# A nanobody against an Aeromonas phage tail assembly chaperone

The starting design is a 122-residue nanobody that sits against a helix of its target, a phage tail assembly chaperone from Aeromonas, and reaches the loops on either side. The target sequence may represent one domain of the protein.

Target: MNNIDWSQKITPSMRAAEIAKSVRALRDSKLSESGWLVERHRDELEHLTSTALSAEQYVELQAYRQQLRDWPEQPGWPNIEMPSPPDWLALLLK

Starting design: QVQLQESGGGLVQAGGSLRLSCAASGNIFSIIEMGWYRQAPGKEREFVASIFSAGGILYADSVKGRFTISRDNAKNTVYLQMNSLKPEDTAVYYCAVLVYRGSGDPQLPEYWGQGTQVTVSS

Co-folded model of the target and the binder:
Amino acid sequence: MNNIDWSQKITPSMRAAEIAKSVRALRDSKLSESGWLVERHRDELEHLTSTALSAEQYVELQAYRQQLRDWPEQPGWPNIEMPSPPDWLALLLK
Amino acid sequence: QVQLQESGGGLVQAGGSLRLSCAASGNIFSIIEMGWYRQAPGKEREFVASIFSAGGILYADSVKGRFTISRDNAKNTVYLQMNSLKPEDTAVYYCAVLVYRGSGDPQLPEYWGQGTQVTVSS
């Protein structure tokens, strides 16, 4: 199973480059799926209405999103664990 | 835990065409590569083609210009259109996927189908 013949001009570096692009796209999708929560919270504050997220949840959301933005710059990327969302966010986005 | 179902193999004369299909099901959200590999009797399994979730495509030199990989994201299905088939293309063709795990070495596909036989007669 692990003995694959790569002799036909497909180098490990070519495949690694495509993997990295795909891992970055996965990160981008996590930013995209959570962005509306930031927009809603800011709109609710601007209109002086109650907010669906608590202030603590909003801080956690922004920290998670910043971790996602910084992730590709970390040593060992893309072979390092992607930041996990807060538990309440994981449940909400299901 | 991804399940793969291949289809489309068979017997064809040299110069003919076949289209292989591989449908993925289960935990498909982290699939970053779907591809095709083949193994002839007495030989090591070799890379044929792969398509990445970001859209990149790689082909082995021996199949460039004759084989085309494509993906239907709505069906989570990858296809291999094989044209201008030659007897040396005879092999069991395997679908394989790489899932992102966030650790370790993701250099090899993690999930493999059972394979479908392609036989090209002269």

Every structure here is predicted, and every outcome reflects a model's rating of the interface rather than a measurement. Residues are numbered sequentially along each chain, not by an antibody scheme.

The binder's CDR2 covers the helix from target Arg15 to Ser22, and its Glu33 forms a salt bridge with Arg15. The framework meets the target's N-terminal loop, while CDR3 extends to the loop around target Ile80. Each step makes changes to the binder and is compared with the template, the best design so far.

## CDR3 and the target loops

Step 1 combines p.Gln107Pro and p.Leu108Ile. The backbone of Gln107 hydrogen-bonds to target Arg15, which Leu108 only grazes. The pair scores level with the template and is set aside. Pro107 keeps the bond and meets target Ile19, and Ile108 reaches Met1, but binder Pro106 leaves Asn79, perhaps offsetting these gains.

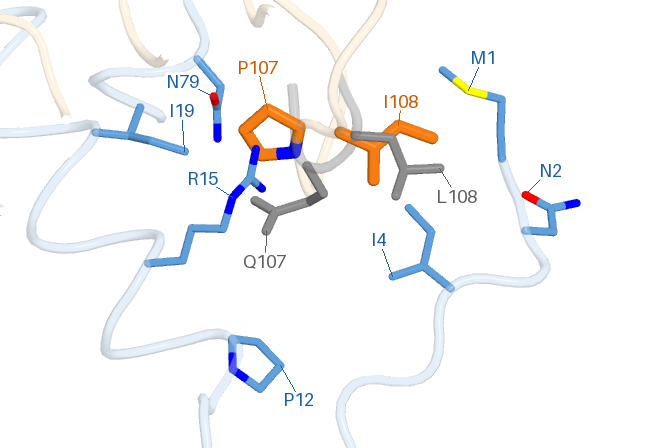
Changes p.Gln107Pro and p.Leu108Ile near target Met1, Arg15 and Ile19, with old side chains gray, new ones orange and target residues blue. In every panel, a dashed line is a polar contact in that particular model; only those that persist from model to model count as bonds in the text.

Step 2, p.Leu98Phe, enlarges a side chain resting on target Ile19. The variant ties with the template, which stays. Phe98 makes the same contact while binder Tyr100 loses Leu26, so extra bulk appears to offer little.

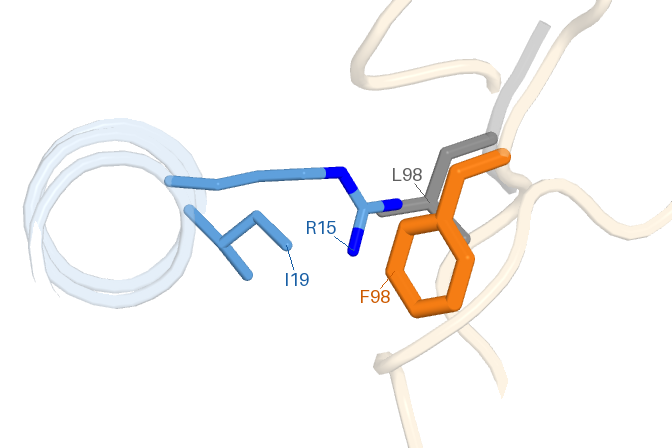
Change p.Leu98Phe beside target Arg15 and Ile19.

Step 3 introduces p.Tyr59Phe and p.Gly102Lys. Tyr59 brushes target Ile10, and Gly102 shares a backbone hydrogen bond with Glu81. The result is about even, and neither is kept. Phe59 remains peripheral, while Lys102 trades the bond for packing against Glu81, without a salt bridge.

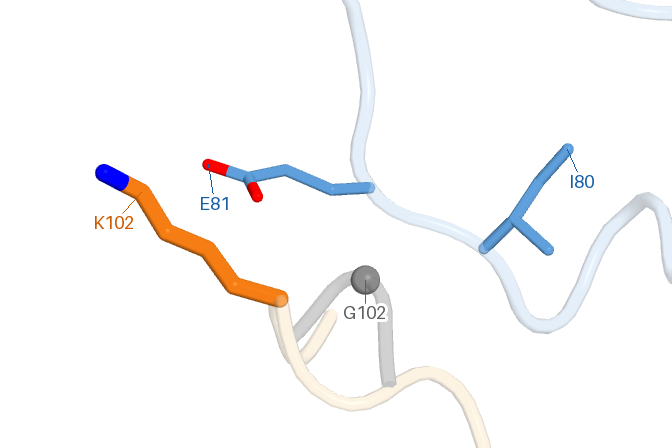
Change p.Gly102Lys with target Ile80 and Glu81.

In step 4, p.Ser103Gly removes a side chain at the fringe of target Asn79. This too scores alongside the template and is dropped. Gly103 gains a backbone hydrogen bond to Asn79 as binder Pro106 loses that residue, possibly an even exchange.

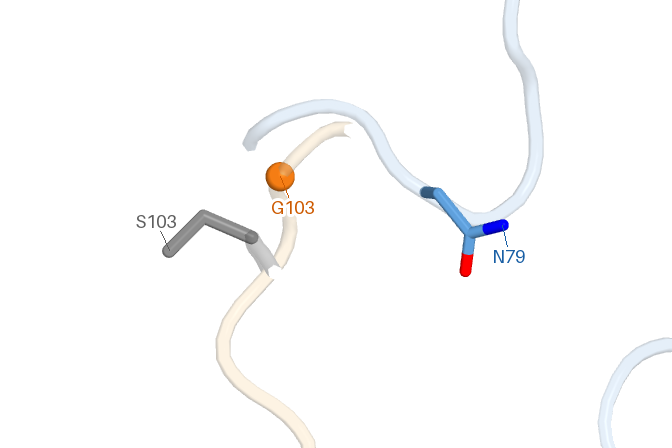
Change p.Ser103Gly next to target Asn79.

## The helix face and its flanks

Step 5, p.Phe52Val, replaces a ring lying across target Arg15, Glu18 and Ile19. It scores far below the template and is discarded. The model cannot place this binder with confidence, which suggests that valine is too small to cover the center of the site.

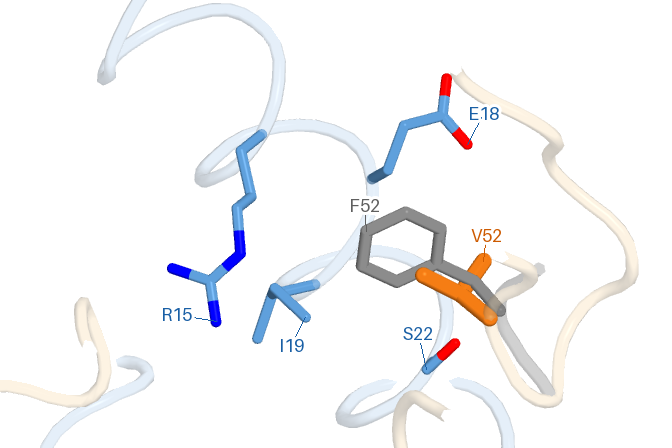
Change p.Phe52Val facing target Arg15, Glu18, Ile19 and Ser22.

Step 6 pairs p.Ser30Tyr with p.Leu58Phe. Ser30 has no stable contact, whereas Leu58 lies against target Ile10, Arg15 and Glu18. The design scores above the template and replaces it. Tyr30 covers target Ser22 and Leu26 and hydrogen-bonds to the Ser22 backbone, while Phe58 exchanges Arg15 for Met14. Binder Phe29 also settles onto Leu26 and Met82. Wider burial of nonpolar surface is a plausible cause, though neither change is tested alone.

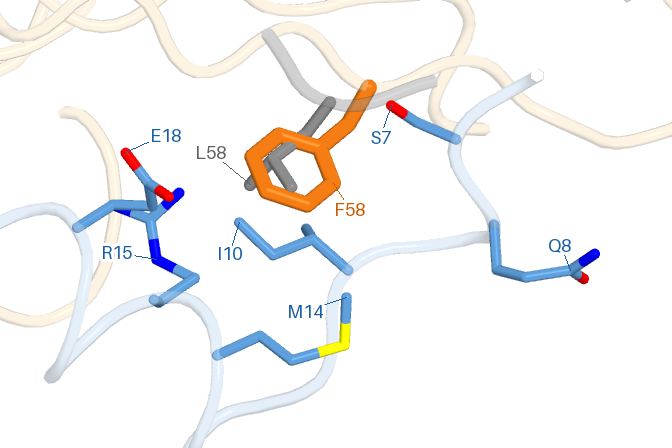
Change p.Leu58Phe among target Ile10, Met14, Arg15 and Glu18.

Step 7 brings together p.Gly56Ser, p.Gly102Ala, p.Gln107Pro and p.Leu108Ile. Gly56 skims target Glu18, Gly102 bonds to the backbone of Ile80 and Glu81, and Gln107 and Leu108 contact Arg15. Scoring above the template, all four are carried forward. The pose shifts: Ser56 hydrogen-bonds to Glu18, Ala102 loses the backbone bonds, and Pro107 and Ile108 together cover target Pro78 to Ile80. Those two changes made no difference in step 1, so any benefit from them probably depends on their new context.

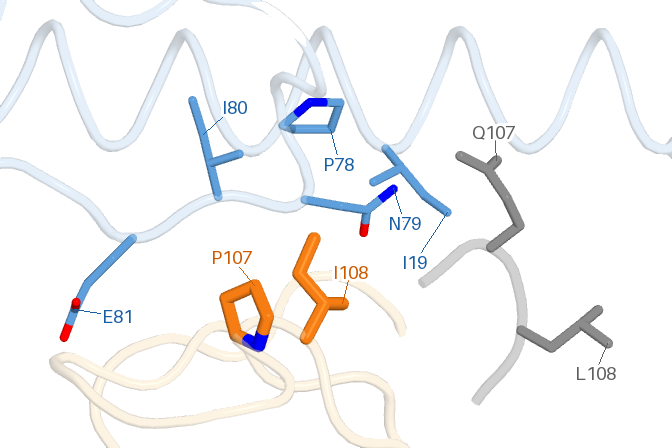
Changes p.Gln107Pro and p.Leu108Ile by target Pro78, Asn79 and Ile80, with the old binder laid onto the new pose.

Step 8 applies p.Phe29Tyr, p.Ser53His, p.Phe58Tyr and p.Ile108Leu. On the target, Phe29 touches Leu26, Lys30 and Met82; Ser53 bonds to Ser22; Phe58 covers Ile10, Met14 and Glu18; and Ile108 meets Pro78 and Asn79. The set scores below the template and is not kept. In a shifted pose, Tyr58 adds a hydrogen bond to Glu18, His53 reaches Ala25 and Leu26, and Tyr29 bonds to the Leu26 backbone. However, Tyr29 loses Met82, Leu108 disengages, and binder Tyr30 leaves the helix. The lost packing may outweigh the new bonds.

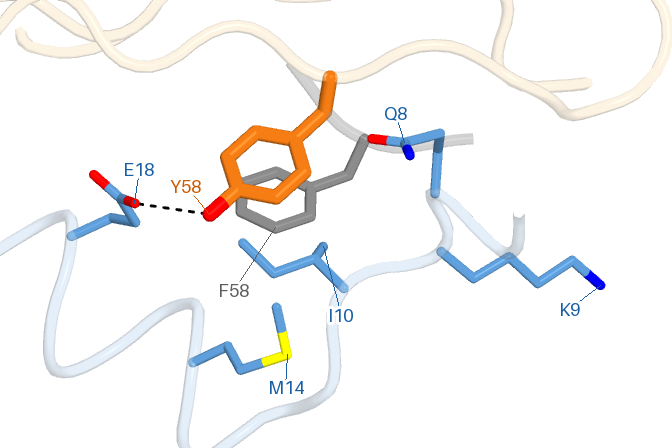
Change p.Phe58Tyr with target Ile10, Met14 and Glu18.

## The patch around target Leu26 and the neighboring loop

Step 9 comprises p.Ser53Ala, p.Ser56Arg, p.Tyr59Phe and p.Tyr100Ala. The serines bond to target Ser22 and Glu18 respectively, and Tyr59 is marginal. Tyr100 nestles against target Val23, Leu26, Trp71 and Met82 and hydrogen-bonds to the backbone of Ile80 and Met82. The template stands, as this variant scores below it. Arg56 forms a salt bridge with Glu18, but Ala53 loses its bond and Ala100 only grazes Leu26. Vacating the hydrophobic patch is a likely cost, although it is not isolated.

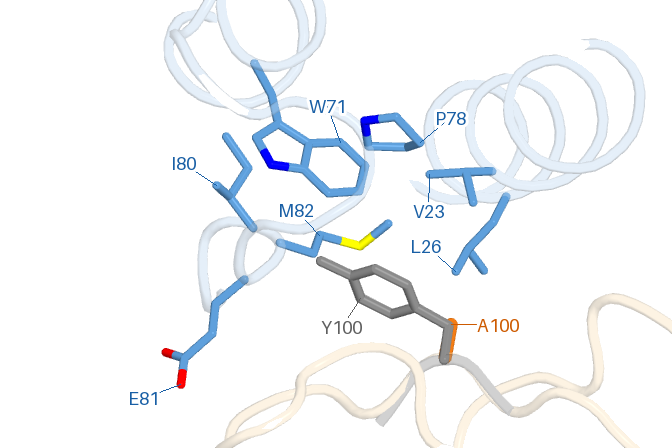
Change p.Tyr100Ala amid target Val23, Leu26, Trp71 and Met82.

Step 10 makes p.Tyr30Phe and p.Tyr59Glu. Tyr30 packs and bonds at target Ser22 and touches Leu26, while Tyr59 skirts Ser7 to Lys9. The pair scores on a par with the template and is not adopted. Phe30 retains the packing without the hydrogen bond, and Glu59 gains a backbone bond to Gln8. The ring at position 30 seems to matter more than its hydroxyl.

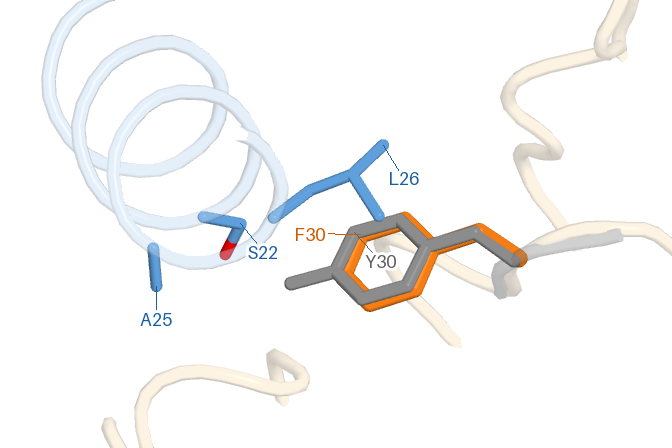
Change p.Tyr30Phe over target Ser22, Ala25 and Leu26.

Step 11 alters the same two tyrosines, with the same prior contacts, through p.Tyr30Met and p.Tyr59Gly. It scores below the template and is dropped. Met30 holds only target Leu26, and binder Phe29 and Ile32 lose Lys30 and Val23 respectively. A flexible chain may cover the helix less well than a ring, though Gly59 could also loosen CDR2.

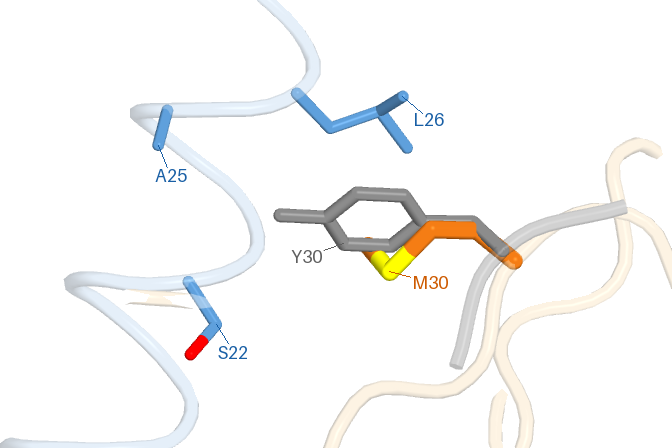
Change p.Tyr30Met over target Ser22, Ala25 and Leu26.

In step 12, p.Pro106Phe replaces a residue with no persistent contact in this template. It scores neither above nor below, and the proline stays. Phe106 spreads over target Asn79 to Glu81, but covering this largely polar stretch apparently adds little.

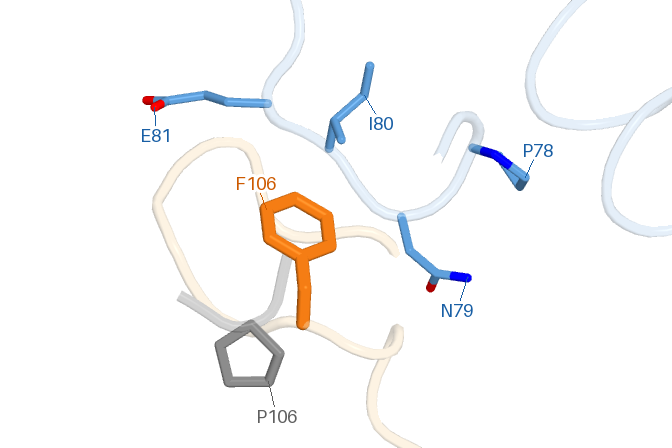
Change p.Pro106Phe along target Asn79, Ile80 and Glu81.

Step 13 joins p.Tyr30Ser, at the contact with target Ser22 and Leu26, to p.Tyr100Phe, in the hydrophobic patch. The design scores far below the template and is discarded. Ser30 scarcely reaches Leu26. Phe100 keeps Val23 and Trp71 but loses Leu26, Met82 and both backbone bonds. The hydroxyl probably anchors the ring at 100, but the simultaneous loss at 30 prevents assigning the cause.

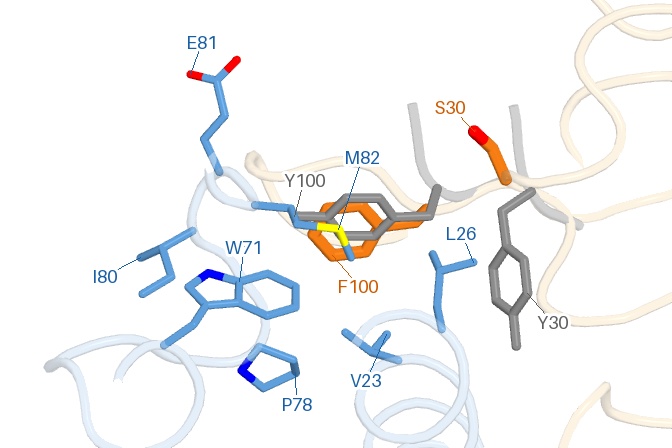
Changes p.Tyr100Phe and p.Tyr30Ser near target Leu26, Trp71, Ile80 and Met82.

Step 14 tests p.Phe29Tyr and p.Pro107Ser. Phe29 rests on target Leu26, Lys30 and Met82, and Pro107 on Asn79 and Ile80. Together they score far below the template, which is retained. Tyr29 keeps only Lys30, Ser107 leaves the loop, and binder Tyr30 loses Ser22. As in step 8, tyrosine at 29 gives up Met82, hinting that a hydroxyl is poorly accommodated there.

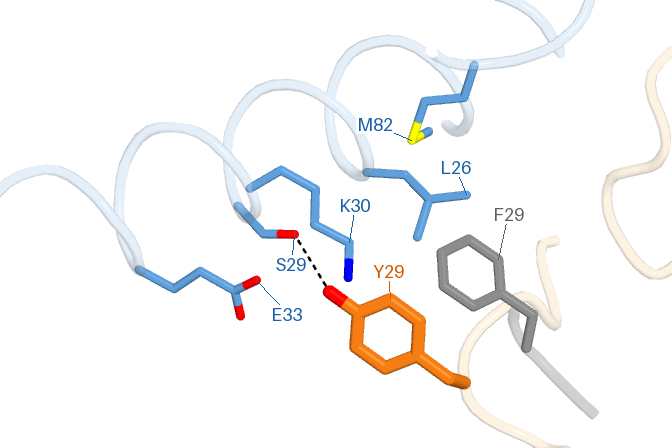
Change p.Phe29Tyr beside target Leu26, Lys30 and Met82.

Step 15, p.Pro109Tyr, concerns a CDR3 residue without lasting target contact. It scores above the template and takes its place. Tyr109 has no steady contact either, so direct packing does not explain the result. Binder Pro106 now meets target Asn79, Ile108 adds a backbone hydrogen bond to it, and Phe52 regains Ile19. Releasing proline's backbone constraint may let CDR3 settle differently.

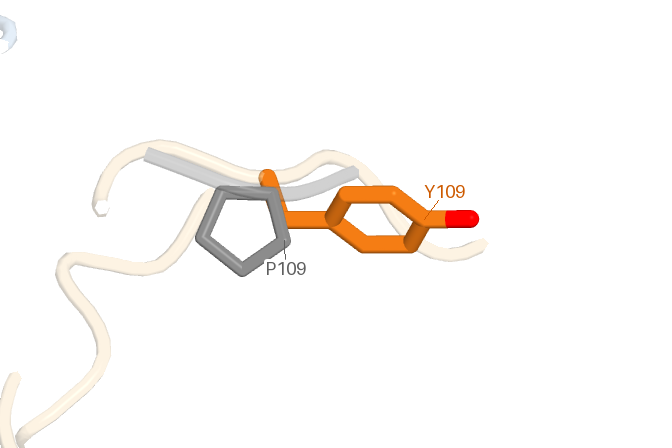
Change p.Pro109Tyr, with no target residue close enough to be drawn.

Step 16 combines p.Phe29Leu, p.Ser53Asn, p.Tyr59Asp and p.Pro107Val. Phe29 again covers target Leu26, Lys30 and Met82, Ser53 bonds to Ser22, Tyr59 brushes Lys9, and Pro107 contacts Asn79 and Ile80. The combination scores below the template and is set aside. Val107 extends its loop contacts, but Leu29 and Asn53 hardly reach their partners, and binder Tyr100 loses its packing on Met82. Thinner coverage of the helix and patch may be responsible.

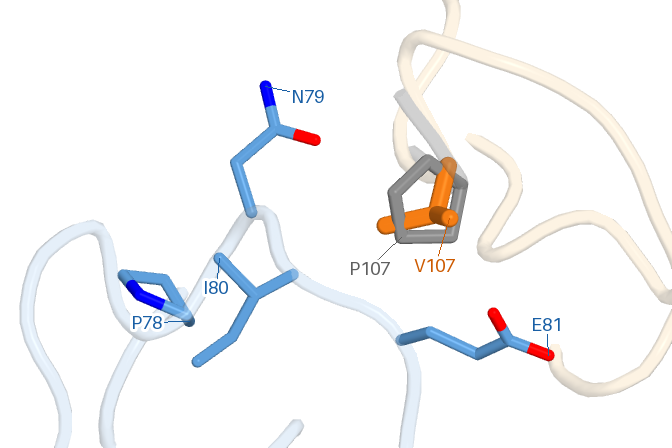
Change p.Pro107Val along target Pro78 to Glu81.

## What the target asks of a binder

The best design comes from step 15. It scores far above the start, with a confidently predicted interface, and carries p.Ser30Tyr, p.Gly56Ser, p.Leu58Phe, p.Gly102Ala, p.Gln107Pro, p.Leu108Ile and p.Pro109Tyr.

Final design: QVQLQESGGGLVQAGGSLRLSCAASGNIFYIIEMGWYRQAPGKEREFVASIFSAGSIFYADSVKGRFTISRDNAKNTVYLQMNSLKPEDTAVYYCAVLVYRASGDPPIYEYWGQGTQVTVSS

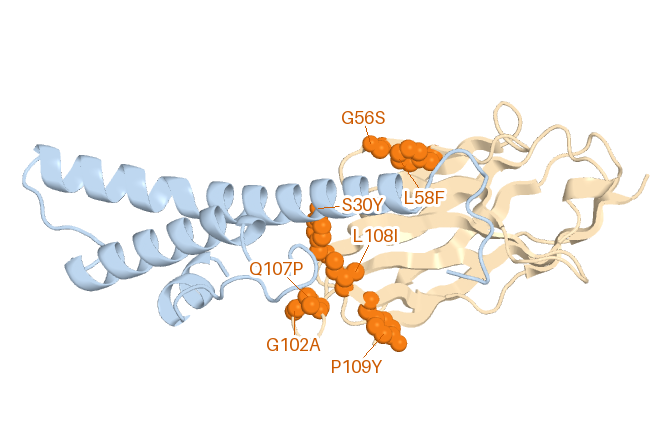
The final complex, with the target pale blue, the binder pale orange and side chains that differ from the start as orange spheres.

The predictions favor aromatic coverage of the helix and its flanks. Binder Phe52 spans the center, and Phe58 covers target Ile10 and Met14. At the other end, Phe29 and a tyrosine or phenylalanine at 30 surround target Leu26, while Tyr100 fills the patch by Trp71 and Met82 and bonds to the loop backbone.

The favored design also has small hydroxyl side chains at 53 and 56 for target Ser22 and Glu18, and acidic Glu33 and Glu110 for Arg15. Its Pro107 and Ile108 lie on the loop around target Asn79, with tyrosine preferred to proline behind them at 109. Many of these preferences rest on grouped changes or modelled contacts alone.

The predictions argue against shrinking Phe52 and, less directly, against replacing Phe29, Ser53 or Tyr100 or removing the ring at 30. Added bulk at 98 or 106 brings no predicted gain.